Interviewer: The target is exocyst complex component EXO84 from Smittium culicis: MTVQNQQNMYTSQMNRLWSTIEGSQRLLPFSPNRHIIGTAKKIEELSPLNFQFRQFIQAVILNDSLLIVAIRKRGNYSNSVLVADRCMRINEITIVQLEEAPQLGELIKIINKAESYLLRFSNKSSKAEFLSLFEKAISSSGGLSSPAFQGSCL

The starting minibinder is: QMSALEIFKKMYDKAKKEGPKEPLSPLKTKIAFAIIFNTDEKIVKKYAKKILKAKDVDEMMKVLEELIEELKKEQ

Predicted complex (target, then binder):
């Protein structure tokens, strides 16, 4: 009963994710133990070409994956559509924290398969929330892969 | 896809021409972001901070030269 109830909860979570985020099922198909740890919001992605704002995103952190979700507007309303942009495996991500002065903002660099992504958080609290969720995901994956953190742990 | 070394050699040459005429803070910021995007964590930790601490264009250019030399050693 308890295992069946947990599986039902995970399936319900994933069904909601697939119905809410356009294109997410293709990037995050069914997997028996896959479930959502949490979602970090208020994130900007910066362009690798000119280091300026590229898009608003959310980061859905699962036990095994990080789903980058683009926030896009449709029509003239303030409605937003969530579109799955990229999916990365938690155990293939390196997190680089930056000790830069406030003029650069609250930044995290993510490295996955030789690709780099620069995320800017709206404040320290949003950045800390992302890092906390990511650490929980690593613990759920068995804790054998450690991300590289710069500037020491907090 | 340019290598990090090619990127920073190009930035060095541009900054040498335009650095005396450009405001220092935006130039340092652009170089710091380029370091963050294009280099590994060891290089980022060492050189992004040094670039941002540079007090004039001459100091910034020296840091950029050091970065380029370190990148050559890693190739």
């Amino acid at each position: 009963m308890t295992v069946q109830n947990q599986q039902n909860m995970y399936t319900s979570q994933m069904n909601r994710l697939w119905s809410t985020i356009e294109g997410s099922q293709r990037l995050l198909p069914f997997s028996p133990n896959r479930h959502i740890i949490g979602t970090a919001k208020k994130i900007e992605e910066l362009s690798p070409l000119n280091f300026q704002f590229r898009q608003f995103i959310q980061a859905v952190i699962l036990n095994d994956s990080l789903l980058i979700v683009a926030i896009r507007k449709r029509g003239n309303y303030s409605n937003s559509v969530l579109v799955a942009d990229r999916c990365m495996r938690i155990n293939e991500i390196t997190i680089v924290q930056l000790e830069e002065a406030p003029q650069l903002g609250e930044l995290i660099k993510i490295i996955n398969k030789a690709e780099s992504y620069l995320l800017r958080f709206s404040n320290k609290s949003s950045k800390a929330e992302f890092l906390s969720l990511f650490e929980k995901a690593i613990s759920s994956s068995g804790g054998l892969s450690s991300p590289a953190f710069q500037g020491s742990c907090l | 896809q340019m290598s990090a070394l090619e990127i920073f050699k190009k930035m060095y040459d541009k900054a040498k021409k335009e650095g005396p005429k450009e405001p220092l803070s935006p130039l340092k910021t652009k170089i710091a972001f380029a370091i963050i995007f294009n280099t590994d964590e060891k290089i980022v930790k060492k050189y992004a901070k040094k670039i941002l601490k540079a007090k004039d264009v001459d100091e910034m250019m020296k840091v950029l030269e050091e970065l380029i030399e370190e990148l050559k050693k890693e190739q």

Designer: Every structure here, and every gain, loss or tie, is a computational estimate rather than a measurement.

Interviewer: Are F37L, T39K and A48H in the binder expected to enhance or reduce affinity?

Designer: They are expected to reduce it greatly, leaving no reliable pose. Originally, Phe37 in the binder's second helix rests against the target's Leu46, Ser47, Pro48, Phe51 and Leu118, and leucine may cover that patch poorly. Loop residue Thr39 hydrogen-bonds through its backbone to target Lys109, so lysine would put like charges close together. Ala48, in the third helix, has no stable contact.

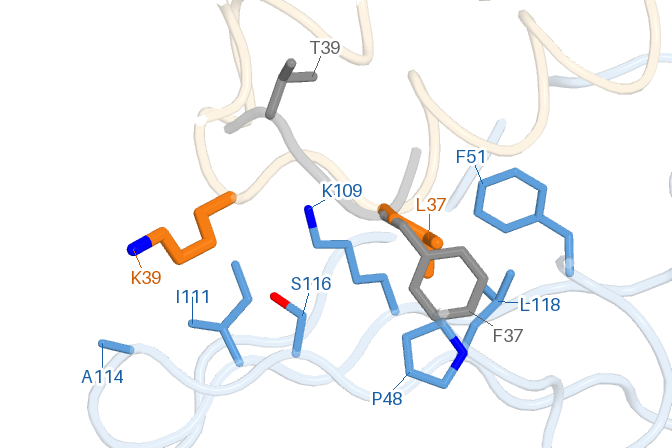
F37L and T39K overlaid on the earlier pose near target Phe51, Lys109 and Leu118, with old side chains gray, new ones orange and target residues blue. Each close-up shows one of several predicted models, with close polar atoms joined by dashes; the text goes by what most predictions agree on, which may be fewer bonds.

Interviewer: Does the variant with F37I and E41D outperform the starting design?

Designer: No, it is predicted to bind far worse, with no dependable placement. Isoleucine is hydrophobic but lacks Phe37's flat ring. Aspartate shortens Glu41, which lies against target Val96 from the third helix. Either could be responsible.

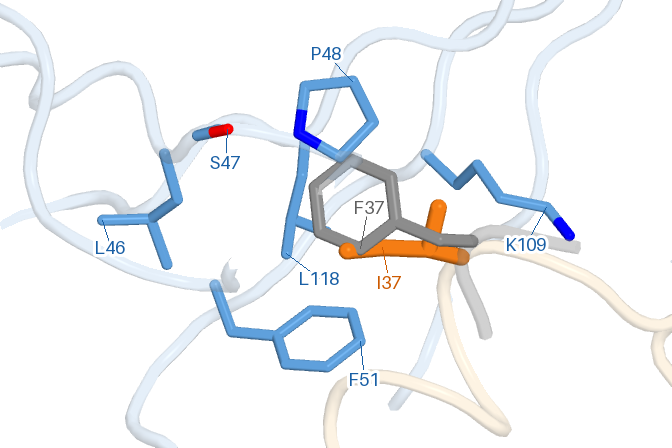
F37I beside target Leu46, Pro48, Phe51 and Leu118.

Interviewer: How would E41H and A48H change engagement with the target?

Designer: The modelled engagement weakens sharply, and the pose becomes uncertain. Phe37 is intact, so changes in the third helix apparently suffice to unsettle the complex. Histidine replaces the flexible glutamate beside target Val96 and adds bulk at position 48, but the contacts don't show which matters.

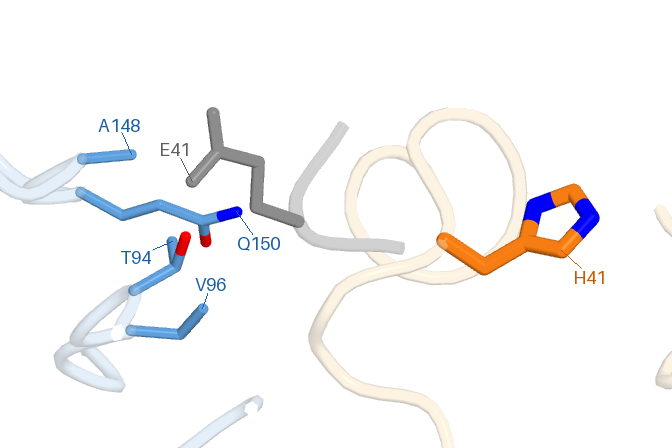
E41H overlaid on the earlier pose near target Thr94, Val96 and Gln150.

Interviewer: Will the target be bound less tightly after A32G and I36M?

Designer: Yes, much less tightly in the prediction, with no convincing pose. Ala32 only grazes target Leu104, but glycine could loosen the second helix. Ile36, on that helix, nestles against target Leu98 and Leu118 while its backbone hydrogen-bonds to Lys109. The longer, floppier methionine may fit less well.

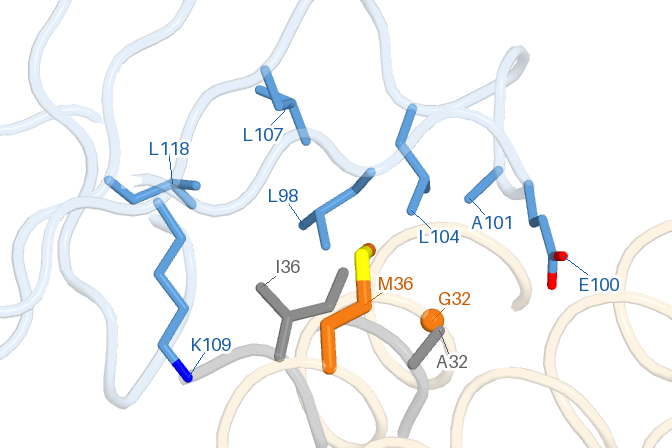
I36M and A32G near target Leu98, Leu104, Lys109 and Leu118.

Interviewer: Tell me whether E41N and A48S leave the binder gripping the target better or worse than the best design so far.

Designer: Far worse, as computed, and the binder has no settled position. Asparagine has less reach than glutamate toward target Val96, and both new residues favor helices less than those they replace. Those are possible causes only.

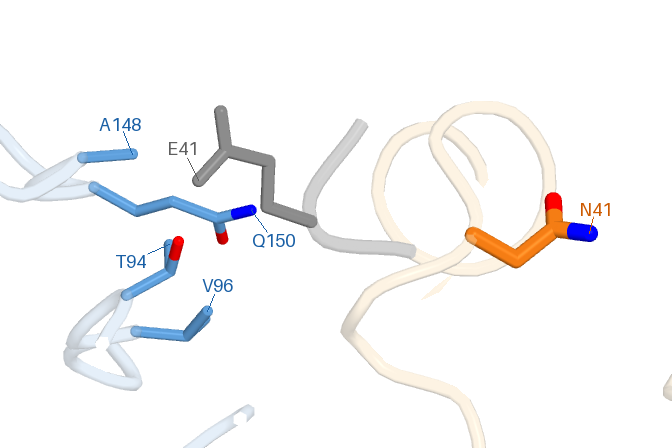
E41N overlaid on the earlier pose near target Val96 and Gln150.

Interviewer: Should F37E and A48N raise or lower affinity?

Designer: They are expected to lower it steeply, again without a trustworthy pose. Glutamate brings a charge to the largely nonpolar patch that Phe37 covers, where shedding water would be costly. The change at position 48 may contribute too.

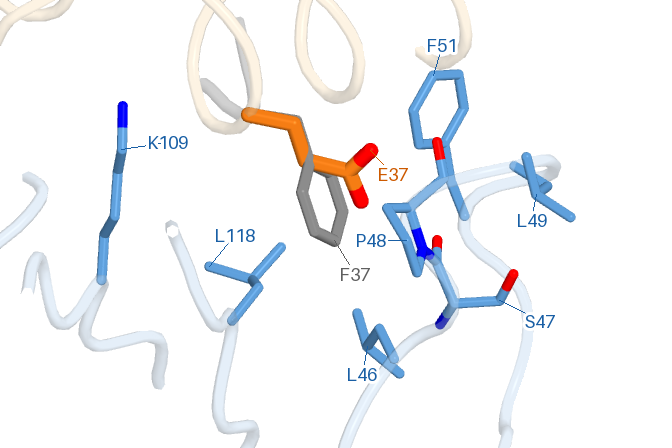
F37E overlaid on the earlier pose near target Leu46, Phe51 and Leu118.

Interviewer: Does the variant with K30I, A34G and A48E outperform the best design so far?

Designer: No, its predicted binding falls far short, and its placement is unresolved. Lys30 and Ala34, a turn apart on the second helix, both touch target Phe51. Isoleucine changes the shape of one contact, glycine removes the other's methyl group, and Glu48 adds a charge. Their effects can't be separated.

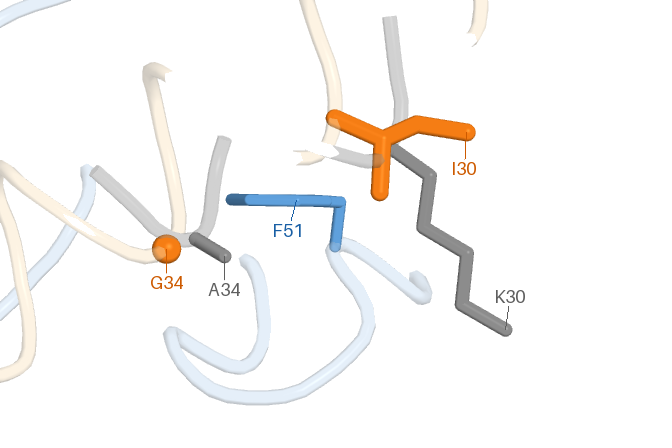
K30I and A34G beside target Phe51.

Interviewer: What would I36E and L52K do to engagement?

Designer: They weaken it severely in the model, which finds no firm pose. Ile36 meets target Leu98 and Leu118, and Leu52 in the third helix meets target Leu104. Charging both residues probably spoils this leucine-rich packing. The starting design remains the best so far.

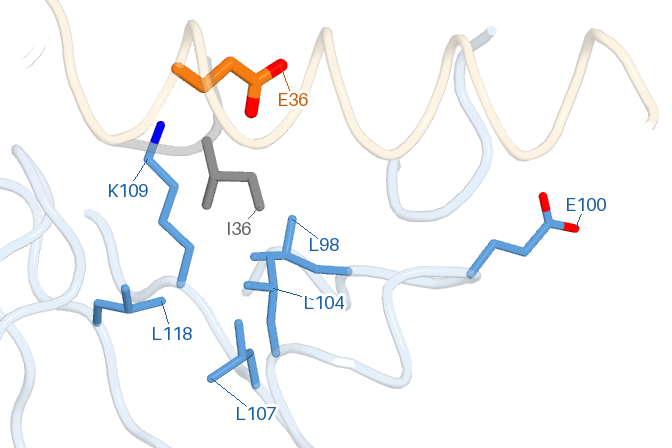
I36E near target Leu98, Lys109 and Leu118.

Interviewer: Is the target held less tightly after T29I, N38K and V57F?

Designer: No, more tightly, by prediction. On the second helix, Thr29 only brushes target Leu104, whereas isoleucine settles against both Gln103 and Leu104, plausibly because it is larger and nonpolar. Position 38 trades a faint touch on target Lys109 for packing on Phe51, and binder Leu52 gains target Gln103. Position 57, in the fourth helix, has no steady contact either way. No single substitution can take the credit, and all three carry forward.

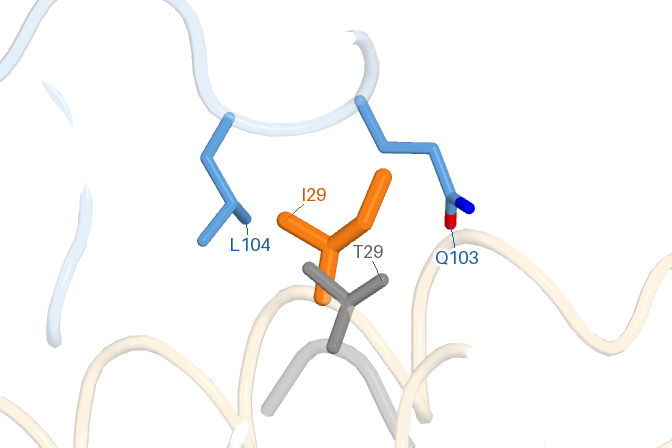
T29I beside target Gln103 and Leu104.

Interviewer: With I36V and F37H, does the binder hold the target better or worse than this new best design?

Designer: Much worse, in the prediction, with no credible pose. Valine shortens the side chain against target Leu98 and Leu118. Histidine keeps a ring at position 37, but a smaller, more polar one, which may poorly suit a patch that now includes target Ser116 and Tyr117.

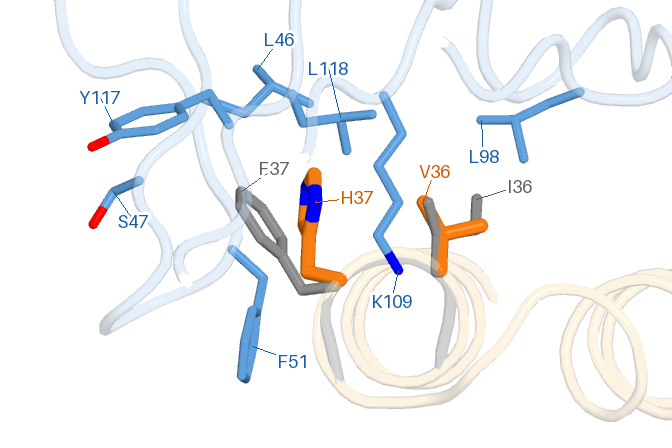
F37H and I36V overlaid on the earlier pose near target Leu46, Phe51, Leu98 and Leu118.

Interviewer: Are I36D and L52Y expected to enhance or reduce affinity?

Designer: They are expected to reduce it heavily, and the pose is again uncertain. Aspartate puts a short, charged group where Ile36 meets the target's leucines. Tyrosine may also be too bulky for Leu52's place against target Gln103 and Leu104.

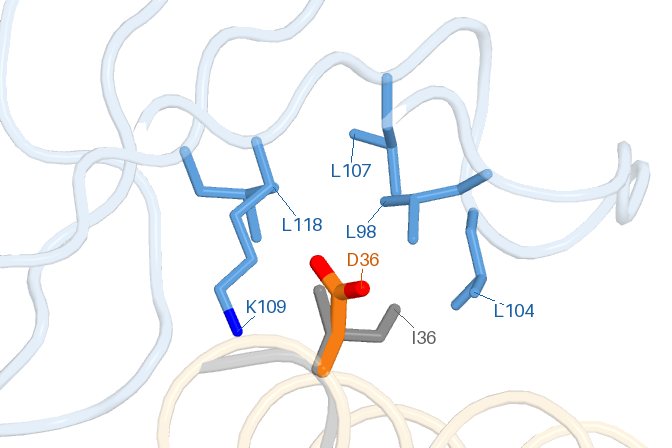
I36D overlaid on the earlier pose near target Leu98, Lys109 and Leu118.

Interviewer: Does the variant with F33L, F37S and K49R outperform the best design so far?

Designer: No, it is predicted to underperform. Phe33, in the second helix, contacts target Leu46, Leu104, Leu107 and Leu118; leucine keeps the first two and adds Phe51. Ser37 retains only Phe51 and Leu118 from the ring's broad footprint. In the third helix, Lys49's salt bridge to target Glu99 gives way to arginine packing on Leu154. Binder Glu41 gains target Phe149, while Lys30 loses Phe51.

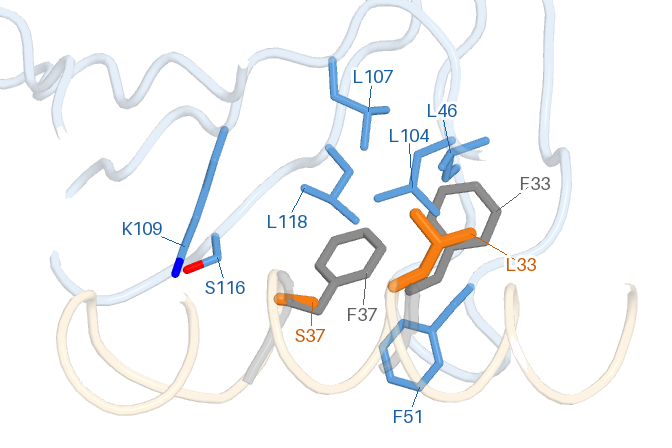
F37S and F33L near target Leu46, Phe51, Leu104 and Leu118.

Interviewer: How would F33L with A48V change engagement?

Designer: They strengthen the predicted engagement, and both are kept. Leu33 again exchanges target Leu107 and Leu118 for Phe51, while Val48 lightly touches Leu104, which alanine does not steadily reach. These contacts don't clearly explain the gain. They do suggest that the previous setback involves F37S or K49R, since Leu33 is tolerated here.

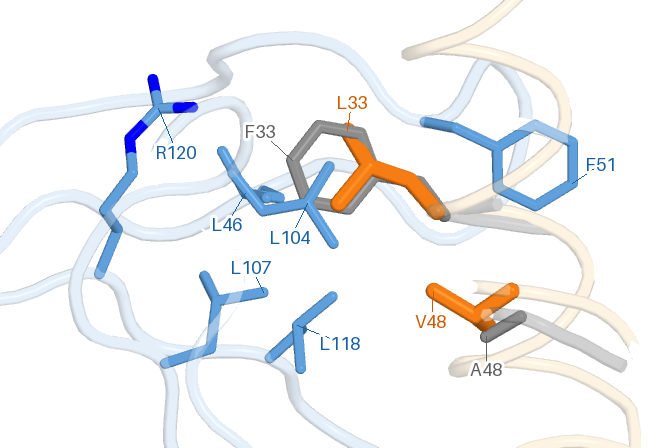
F33L and A48V near target Leu46, Phe51 and Leu104.

Interviewer: Will I7V and V44T loosen the hold on the target?

Designer: No, the computed hold is tighter, so both carry forward. Val7 in the first helix touches target Phe51 just as isoleucine does. In the third helix, Thr44 loses valine's marginal contact with target Leu154. The contacts offer no explanation for this improvement.

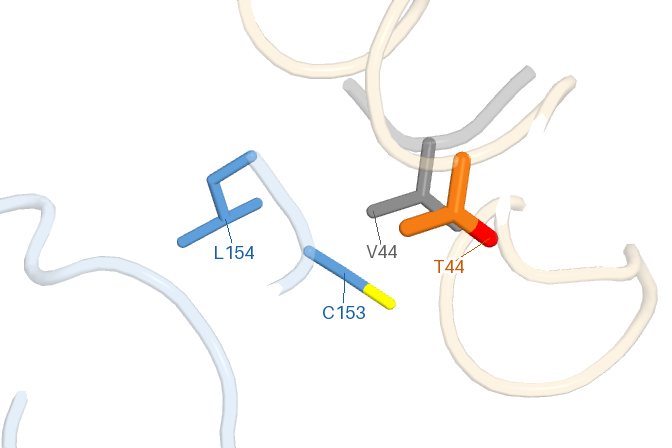
V44T near target Cys153 and Leu154.

Interviewer: Tell me whether V7L, K30R and L33A leave the binder holding the target better or worse than the best design so far.

Designer: Far worse, in the prediction. Leu7 and Arg30 still meet target Phe51, but Ala33 keeps only Phe51, giving up Leu46 and Leu104. Binder Ile29 also loses target Gln103, and Lys49 loses its salt bridge to Glu99. The likeliest reading is that alanine leaves a hydrophobic space underfilled.

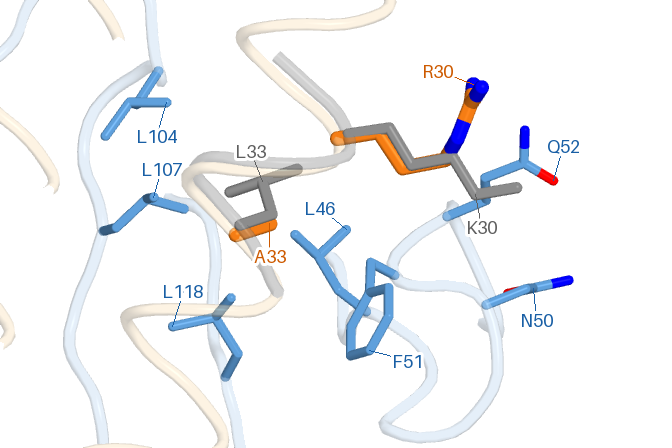
L33A and K30R near target Leu46, Phe51 and Leu104.

Interviewer: Should I36A and K38Y raise or lower affinity?

Designer: They are expected to lower it substantially. Ala36 keeps target Leu98 and the backbone bond to Lys109 but loses Ile36's contacts with Leu118 and Leu154. Tyr38 stays on target Phe51 and adds a hydrogen bond to Pro48's backbone. Meanwhile binder Val7 and Lys30 lose Phe51, and Phe37 loses Leu46. The new bond apparently cannot repay so much lost packing.

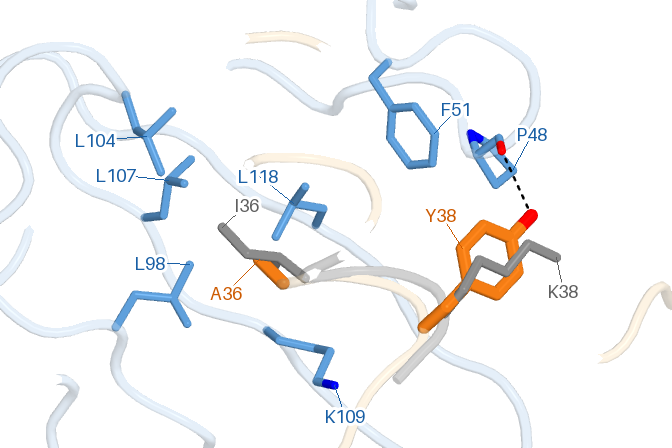
I36A and K38Y near target Pro48, Phe51, Leu98 and Leu118.

Interviewer: Does the variant with M11P, K30H and K38L outperform the best design so far?

Designer: No, it underperforms in the prediction. His30 and Leu38 preserve the lysines' contacts with target Phe51, but Pro11 loses methionine's slight touch there. Binder Val7 and Leu33 also lose Phe51, and Ile29 loses Leu104. Proline may distort the first helix and shift its neighbors, though it isn't tested alone.

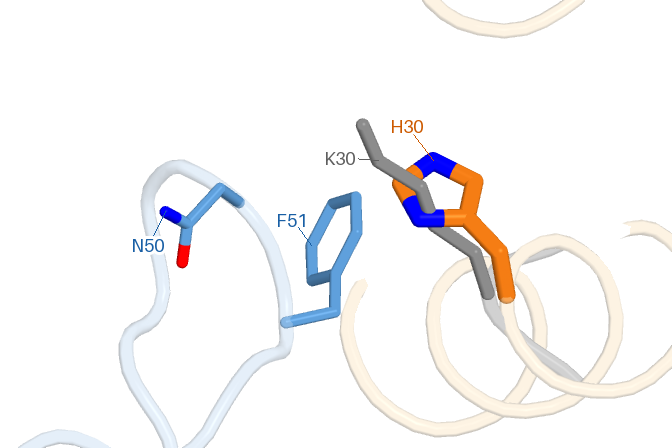
K30H beside target Asn50 and Phe51.

Interviewer: How would L33Y, T39E and E41Q change engagement?

Designer: They strengthen the modelled engagement, and all are kept. Tyr33 gives up target Phe51 but holds Leu46 and Leu104, regains Leu107 and Leu118, and hydrogen-bonds to Arg120 and the Leu104 backbone. Its ring seems to fill the hydrophobic site while its hydroxyl finds polar partners. Glu39 retains the backbone bond to target Lys109 and may complement its charge. Gln41 keeps target Gly151 and swaps Cys153 for Val96, while binder Lys30 loses Phe51. Tyrosine offers the clearest rationale, but the gain belongs to the combination.

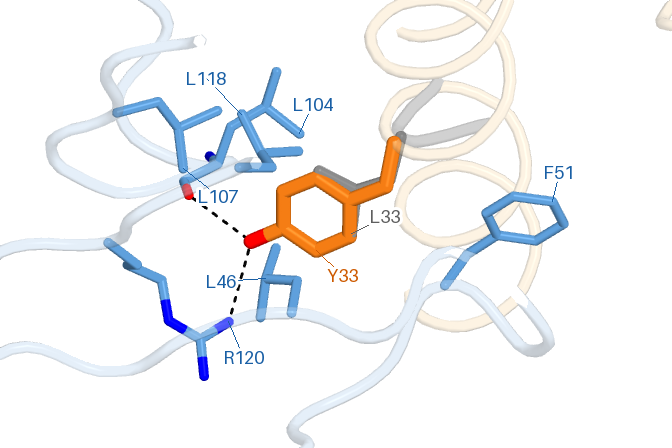
L33Y among target Leu46, Leu104, Leu107, Leu118 and Arg120.

Interviewer: Which design is best overall?

Designer: That last variant, which carries I7V, T29I, F33Y, N38K, T39E, E41Q, V44T, A48V and V57F relative to the start. It is predicted to bind far better than the starting design, with a confidently modelled interface.

Its sequence is: QMSALEVFKKMYDKAKKEGPKEPLSPLKIKIAYAIIFKEDQKITKKYVKKILKAKDFDEMMKVLEELIEELKKEQ

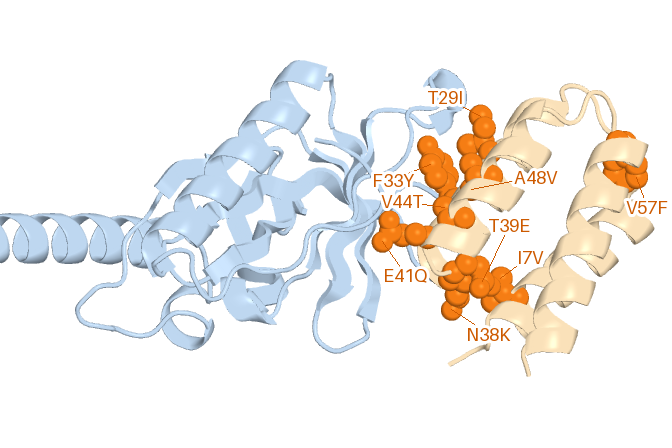
The final complex, with the target pale blue, the binder pale orange and side chains that differ from the start as orange spheres.

Interviewer: What does this target want from a binder?

Designer: The predictions favor a hydrophobic face on the binder's second helix. Position 33 suits tyrosine, which packs among the target's leucines and hydrogen-bonds to Arg120 and the Leu104 backbone. Ile36 covers target Leu98 and Leu118, and Phe37 spans the patch from Leu46 and Phe51 to Leu118. Every variant replacing Ile36 or Phe37 fares worse, though always with other substitutions present.

Around that core, they favor nonpolar Ile29 and Leu52 against target Gln103 and Leu104, and Val7, Met11 and Ala34 around target Phe51. The backbone at binder positions 36 and 39 should stay within hydrogen-bonding reach of target Lys109, and position 41 accommodates glutamate or glutamine near Val96.

With the caution that substitutions come in groups, the predictions argue against smaller or charged residues at 36 and 37, alanine at 33, replacing Leu52 with lysine or tyrosine, and glycine or proline within the contacting helices.